# Mutating a nanobody against SdhE

The target is the bacterial FAD assembly factor SdhE.

Target sequence: MNTQINKTKWKCRRGLRELDLLFRKFSGDHLETLSKEDFDMFNSILDLEDQPLYDFIFKGTSLGNQTQEDFILQHIKKFLKQ

Starting nanobody, numbered sequentially along the chain: QVQLQESGGGLVQAGGSLRLSCAASGTTSNILLMGWYRQAPGKERELVAGILGEVITIYADSVKSRFTISRDNAKNTVYLQMNSLKPEDTAVYYCAAINIDDLTRRYWGQGTQVTVSS

Co-folded model of the target and the binder:
């Protein structure tokens, strides 16, 4: 049973529409194939509140965590390259 | 539906500069990403630069530090400033946009030719 994956999918549902759409897309494309390290990183990002995430992604305001920011940007770059 | 119109391509000597522009029209309020791709003869289209939202920029390694993407949100226009141009930058440059409401679809401009002579 993929209880951790189901919990992570629940955390992808966000109050801000833009985040909900982005995290649903990422989850659907990648979640079940992430390495343990990347899965844990993604979960740490999902534990952030909606407003800081929105402000980083759309307005460029730092999250205060370079590793989380790099993870987000690397996956957006992958998406653009597909 | 989004329509994209590129401008600013042309012929330039190696070491020179060009500035590309891409104006978006139509249903532009939900554009998540805009960017530039390029395609040289016999090669696949490749990402050059992208801008996420208003500020965050992403570059291909081959153009980093030489090219700068920027966005004027009031005009729904993105720019690509290309400095220190090299013959290998010769390609058709395409503007692209991705709407948050359908992340599976990319809107493309018609392309503008950039030719860098030695």
């Amino acid at each position: 049973m993929n209880t951790q994956i189901n919990k992570t999918k629940w955390k992808c549902r966000r109050g801000l529409r833009e985040l909900d759409l982005l995290f649903r897309k990422f989850s659907g494309d990648h979640l079940e194939t992430l390495s343990k390290e990347d899965f844990d990183m993604f979960n740490s990002i999902l534990d952030l509140e909606d407003q800081p995430l929105y402000d980083f992604i759309f307005k460029g305001t730092s999250l205060g965590n370079q590793t989380q920011e790099d993870f987000i940007l690397q996956h957006i770059k992958k998406f653009l390259k597909q | 539906q989004v329509q994209l119109q590129e401008s600013g391509g042309g012929l330039v000597q190696a070491g020179g500069s060009l500035r590309l522009s891409c104006a978006a029209s139509g249903t532009t309020s939900n554009i998540l990403l805009m960017g530039w791709y390029r395609q040289a003869p016999g090669k696949e289209r490749e990402l050059v630069a992208g801008i996420l939202g208003e500020v965050i920029t992403i570059y291909a390694d081959s153009v980093k530090s030489r090219f700068t993407i920027s966005r004027d949100n009031a005009k729904n226009t993105v720019y690509l400033q290309m400095n220190s141009l090299k013959p290998e930058d010769t390609a058709v440059y395409y503007c692209a946009a991705i709407n948050i409401d359908d992340l599976t679809r990319r809107y493309w401009g018609q392309g503008t030719q950039v030719t860098v002579s030695s």

All structures here, and all judgments of whether binding rises, falls or holds, are computed rather than measured.

## Ile98Ala + Ile100Met

The starting nanobody is the first reference. In its CDR3 loop, Ile98 rests on target Phe79, and Ile100 on target Glu18, Leu21 and Leu22. Mutating both is predicted to be very harmful.

Ala98 loses its contact, Met100 keeps only the leucines, and the nanobody shifts, breaking framework contacts with target Leu80. Alanine is probably too short, though either mutation could contribute.

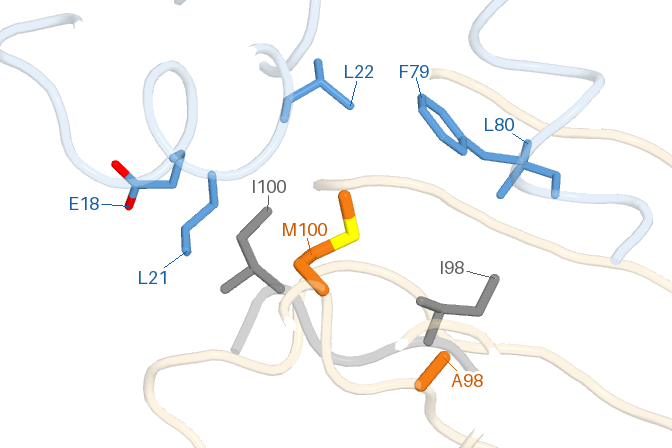
Ile98Ala + Ile100Met, with old side chains gray, new ones orange, and target residues including Leu21 and Phe79 blue. Each close-up shows one of several predicted models, with close polar atoms joined by dashes; the text follows the consensus of the predictions, so the two can differ.

## Gly50Leu + Ile98Val

Gly50 in CDR2 only grazes target Leu80, while Ile98 meets target Phe79. Predicted affinity is lower for this candidate.

Leu50 adds no real packing, and Val98 has no stable partner. The pose shifts, and binder Tyr37 loses its hydrogen bond to target Leu80, perhaps because of the added bulk nearby.

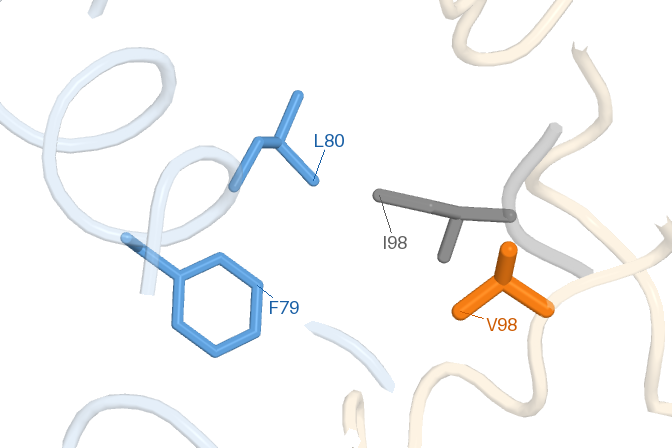
Ile98Val beside target Phe79 and Leu80.

## Leu52Lys + Leu103Phe + Arg106Gly

In CDR2, Leu52 touches target Ile57 and Ile76. In CDR3, Leu103 touches target Leu22 and Lys25, and Arg106 hydrogen-bonds to the target backbone at Phe79 and Leu80. Predicted affinity is far lower.

No reliable pose emerges. Burying lysine between isoleucines is plausibly costly, but the three effects cannot be separated.

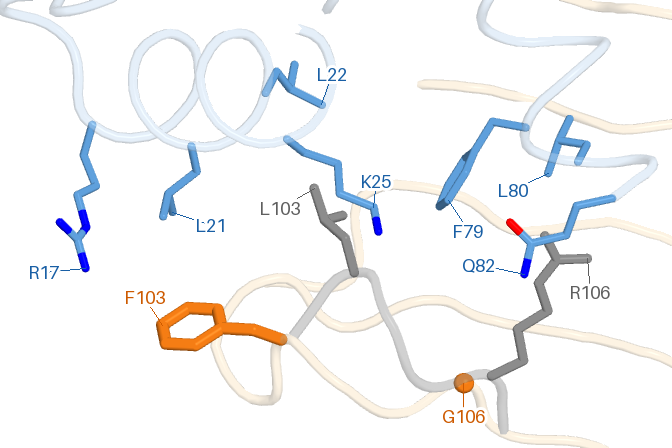
Leu103Phe + Arg106Gly, laid onto the reference pose near target Leu22, Lys25, Phe79 and Leu80.

## Ile98Val + Arg106Ile

Both original residues engage target Phe79, and Arg106 also lies against target Leu80. The pair is predicted to be harmful.

Val98 keeps its contact, but Ile106 finds no lasting partner, and binder Asp61 loses its salt bridge to target Lys77. The missing polar interactions may explain the drop.

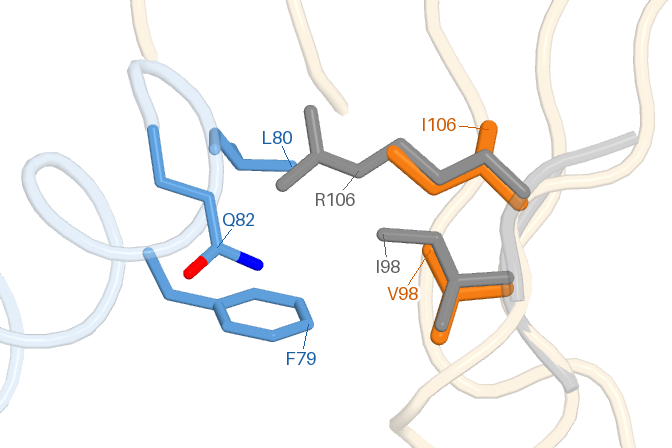
Ile98Val + Arg106Ile near target Phe79, Leu80 and Gln82.

## Arg106Tyr

Here only the arginine changes, with its hydrogen bonds to target Phe79 and Leu80. The mutation is predicted to be very harmful.

The complex cannot be modelled confidently, so contacts offer no explanation. A rigid ring may fit poorly where flexible arginine reached the backbone.

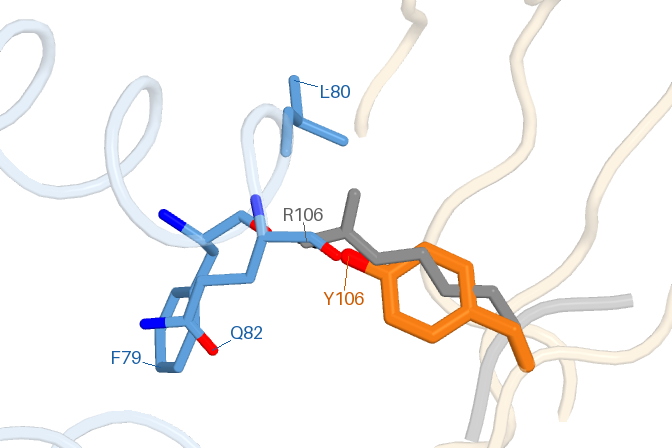
Arg106Tyr with target Phe79, Leu80 and Gln82.

## Leu33Lys + Gly50Asp + Ile100Val

Leu33 in CDR1 covers target Phe79 and Leu80, Gly50 skirts that leucine, and Ile100 meets target Glu18, Leu21 and Leu22. This candidate has much lower predicted affinity.

In a shifted pose, Lys33 retains only target Leu80, Val100 meets target Arg17 and Leu21, and framework contacts break. Two new charges probably suit this hydrophobic patch poorly.

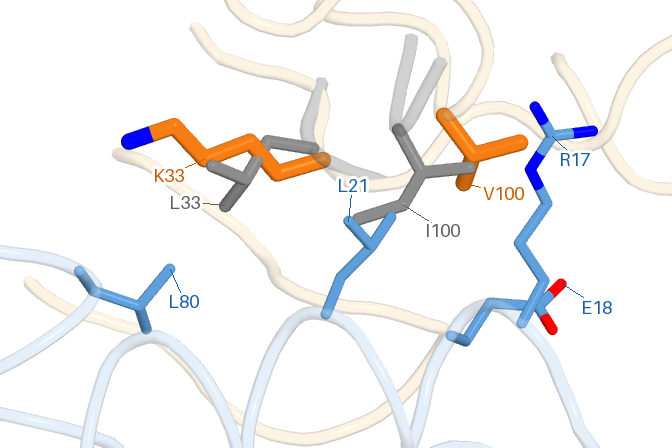
Leu33Lys + Ile100Val near target Arg17, Leu21 and Leu80, with the old binder laid onto the new pose.

## Gly53Tyr + Ile56Tyr + Ile100Tyr

In CDR2, Gly53 brushes target Phe58, and Ile56 sits among target Phe56, Ile57, Gly60 and Leu73. Ile100 lies on the helix around target Leu21. The three tyrosines are predicted to be harmful.

Tyr53 reaches target Phe58, while Tyr56 and Tyr100 hydrogen-bond to target Phe56 and Arg17, respectively. However, binder Glu54 and Tyr59 lose backbone hydrogen bonds to target Phe58 and Lys77, suggesting that the rings displace CDR2.

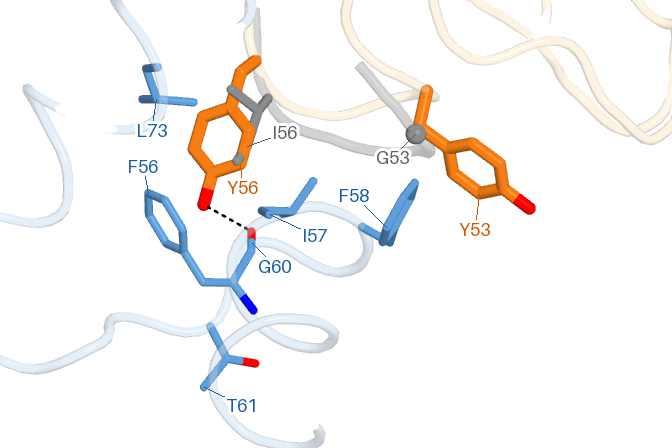
Gly53Tyr + Ile56Tyr near target Phe56, Ile57, Phe58 and Leu73.

## Ile100Met

This candidate changes only Ile100, which spans target Glu18, Leu21 and Leu22. Predicted affinity is lower.

Met100 misses target Leu22. Compact, branched isoleucine may fit this helix better than flexible methionine.

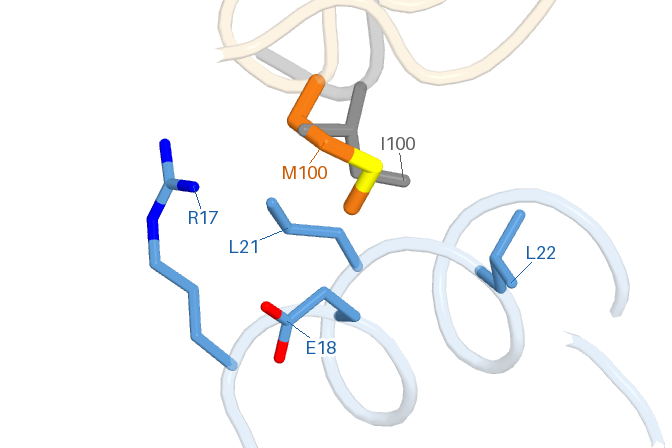
Ile100Met against target Glu18, Leu21 and Leu22.

## Leu32Phe + Val55Gln + Leu103Met

Leu32 in CDR1 touches target Phe58, Val55 in CDR2 touches target Lys59, and Leu103 meets target Leu22 and Lys25. The combination is predicted to be harmless but no real gain, so the reference stays.

Phe32 adds target Leu22 and Met103 adds target Phe79, while Gln55 makes only glancing contact. Small gains and losses may cancel.

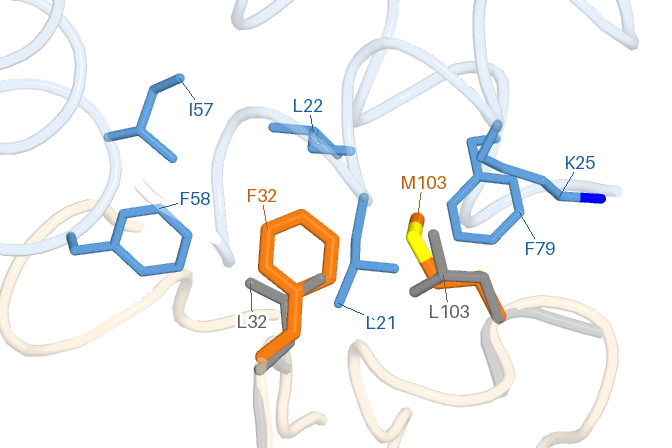
Leu32Phe + Leu103Met among target Leu22, Lys25, Phe58 and Phe79.

## Val55Arg

Val55, lying against target Lys59, now changes alone. The mutation is predicted to be helpful, and this candidate becomes the reference.

Arg55 only skims target Lys59 and Gly60, so direct contacts do not explain the gain. A polar side chain may simply suit the edge of the interface.

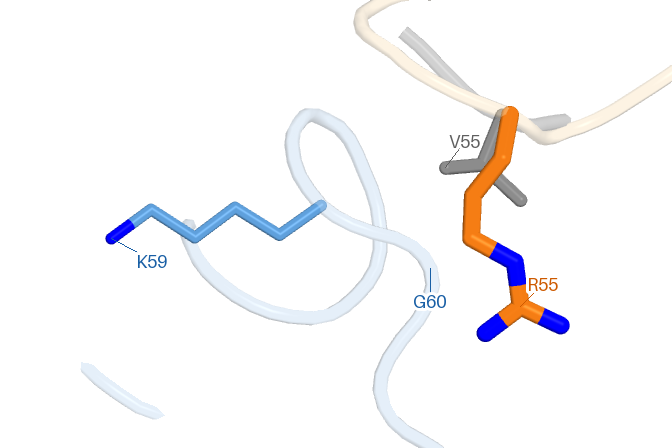
Val55Arg beside target Lys59 and Gly60.

## Leu32Phe + Ile58Leu + Asn99Leu

Leu32 contacts target Phe58, Ile58 in CDR2 contacts target Ile76 and Lys77, and Asn99 in CDR3 has no regular partner. Predicted affinity is higher, and all three mutations join Val55Arg in the reference.

Phe32 bridges target Leu22 and Phe58, whereas Leu58 touches lightly and Leu99 remains unengaged. The larger ring is a tempting explanation, but it made the same contacts in the neutral candidate above and is never tested alone.

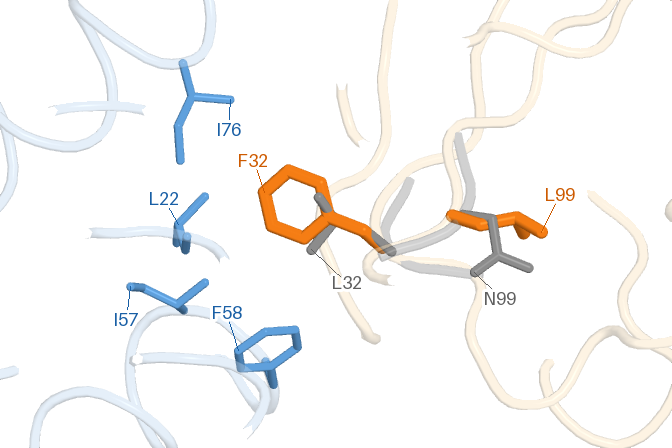
Leu32Phe + Asn99Leu with target Leu22, Phe58 and Ile76.

## Thr104Asp + Arg106Ile

Thr104 in CDR3 scarcely reaches target Lys25. In this reference, Arg106 hydrogen-bonds to the target backbone at Phe79, Leu80 and Gln82. The pair is predicted to be helpful and is carried forward.

Asp104 forms a salt bridge with target Lys25, despite the like charge of target Asp29 nearby, and Ile106 rests on target Gln82. Binder Asn30 gains a hydrogen bond to target Arg17, and Phe32 extends to target Ile76 and Phe79, although polar links to target Lys77 disappear. Since Arg106Ile earlier belonged to a harmful pair, the salt bridge or the changed surroundings may compensate for losing arginine.

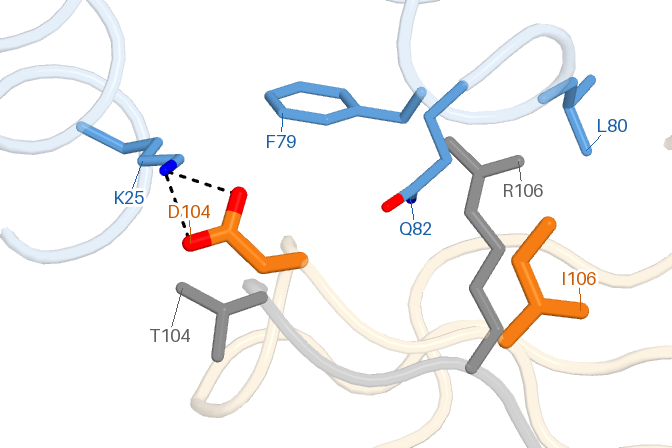
Thr104Asp + Arg106Ile near target Lys25, Leu80 and Gln82.

## Gly53Leu

Binder Gly53 lies just within reach of target Ile57 and Phe58. With leucine there, predicted affinity is far lower.

Leu53 packs against target Phe58, but neighbouring Glu54 loses its backbone hydrogen bond to that residue, as happened with tyrosine at 53. Glycine probably permits a loop shape that bulky residues disturb.

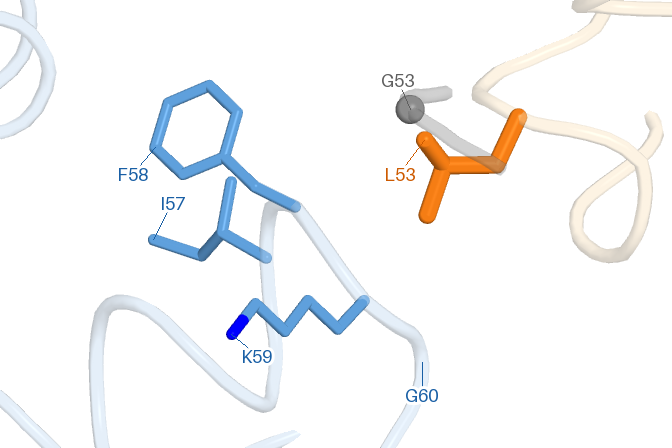
Gly53Leu beside target Ile57, Phe58 and Lys59.

## Asn30His + Glu54Arg + Arg55Ser

Asn30 in CDR1 hydrogen-bonds to target Arg17. Glu54 pairs with the backbone of target Phe58 and forms a salt bridge with target Lys59, which Arg55 grazes. The set is predicted to be harmful.

His30 hydrogen-bonds to target Glu18 and Ser55 to the backbone of target Lys59, but Arg54 loses both glutamate interactions. Reversing the charge beside a lysine is a likely contributor.

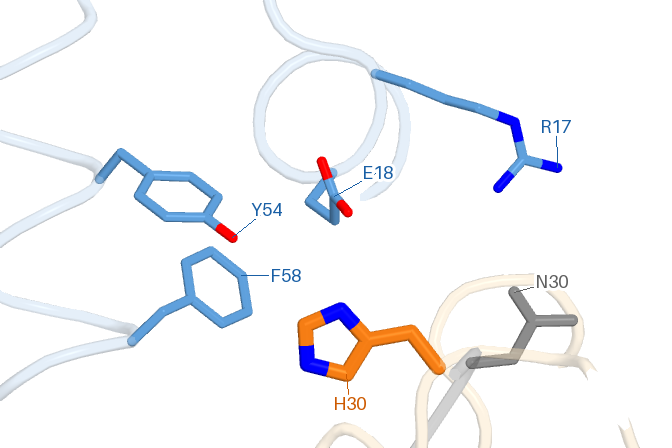
Asn30His near target Arg17, Glu18 and Phe58.

## Leu58Gly + Ile98Phe

Binder Leu58 now lies on target Lys77 and Leu80, and Ile98 on target Phe79 and Leu80. Replacing them gives lower predicted affinity.

Gly58 loses its packing. Phe98 keeps both partners, yet binder Tyr37 and Leu103 lose contacts. A gap at 58, crowding at 98, or both could be responsible.

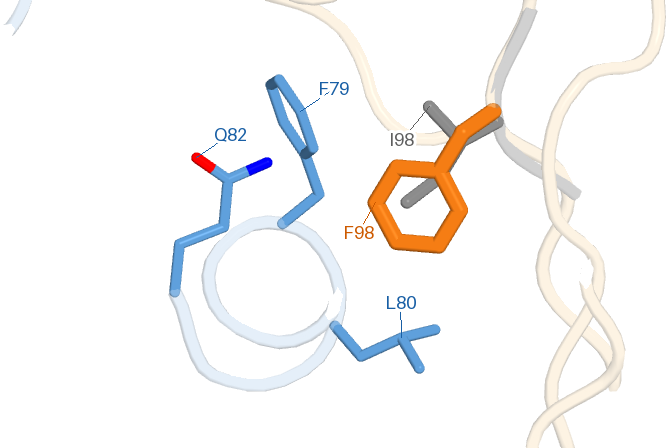
Ile98Phe against target Phe79 and Leu80.

## Asn30Gln + Ile98Val + Ile100Met

Asn30 bonds to target Arg17, Ile98 covers target Phe79 and Leu80, and Ile100 touches target Glu18 and Leu21. These conservative mutations are together predicted to be harmful.

Gln30 loses the hydrogen bond and Val98 hardly reaches the target. Met100 adds target Leu22 and Phe58, apparently without making up the difference.

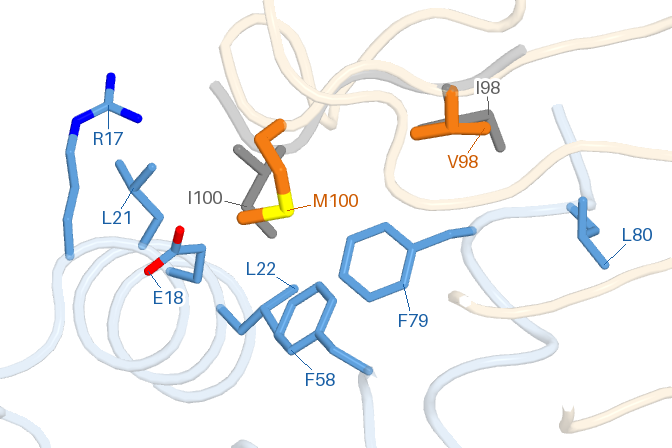
Ile98Val + Ile100Met near target Leu21, Leu22, Phe58 and Phe79.

## Gly53Tyr + Ile98Pro

Gly53 borders target Ile57 and Phe58, while Ile98 sits on target Phe79 and Leu80. This pair is predicted to be very harmful.

Tyr53 meets target Phe58, and binder Glu54 again loses its backbone hydrogen bond. Pro98 retains only target Phe79. Both mutations may distort their loops.

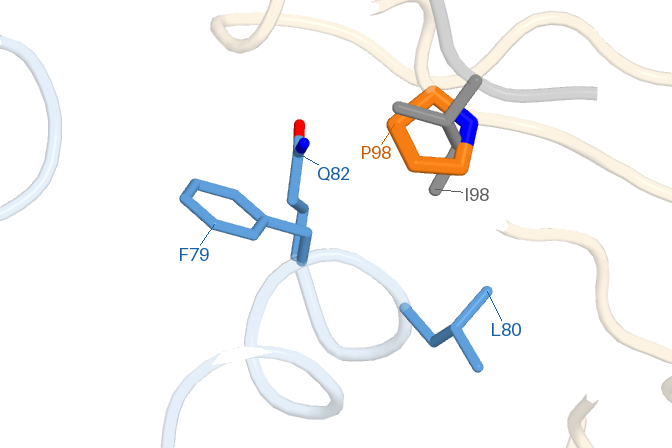
Ile98Pro beside target Phe79 and Leu80.

## The final design

The best design carries Leu32Phe + Val55Arg + Ile58Leu + Asn99Leu + Thr104Asp + Arg106Ile. Its predicted affinity is far higher than the starting nanobody's, and its interface is modelled with confidence.

Final sequence: QVQLQESGGGLVQAGGSLRLSCAASGTTSNIFLMGWYRQAPGKERELVAGILGERITLYADSVKSRFTISRDNAKNTVYLQMNSLKPEDTAVYYCAAILIDDLDRIYWGQGTQVTVSS

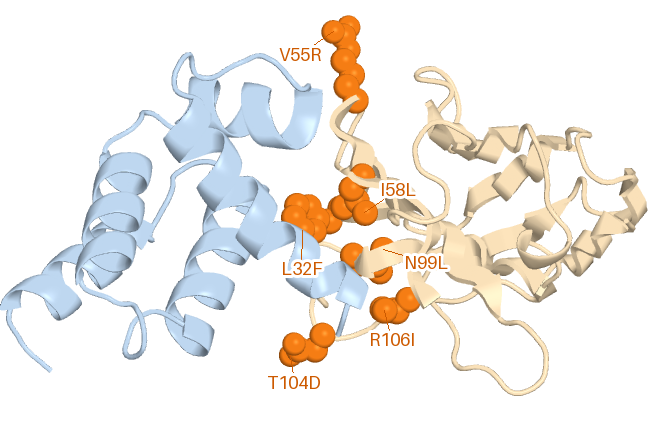
The final complex, with the target pale blue, the binder pale orange and the mutated side chains as orange spheres.

## What SdhE wants from a binder

The predictions favor a hydrophobic centre. Binder Phe32, Leu33, Tyr37, Leu47, Leu58 and Ile98 cover the patch around target Ile76, Phe79 and Leu80. Leu52 and Ile56 extend that surface toward target Ile57 and Leu73, while Ile100 and Leu103 hold the helix bearing target Leu21 and Leu22. Isoleucine appears preferred at 98 and 100, although only Ile100Met is tested alone.

Around this centre, they favor matched polar partners: binder Asn30 and Asp101 with target Arg17, Glu54 with target Lys59 and the Phe58 backbone, and Asp104 with target Lys25. Arginine is favored over valine at binder position 55, for reasons the contacts leave open.

They disfavor bulk in place of binder Gly53 and tyrosine at 106. Combined mutations also argue, less directly, against charges at 33, 50 and 52, a positive charge at 54, and glycine at 58. Above all, they favor adding contacts while preserving the central packing and the backbone pairing of CDR2.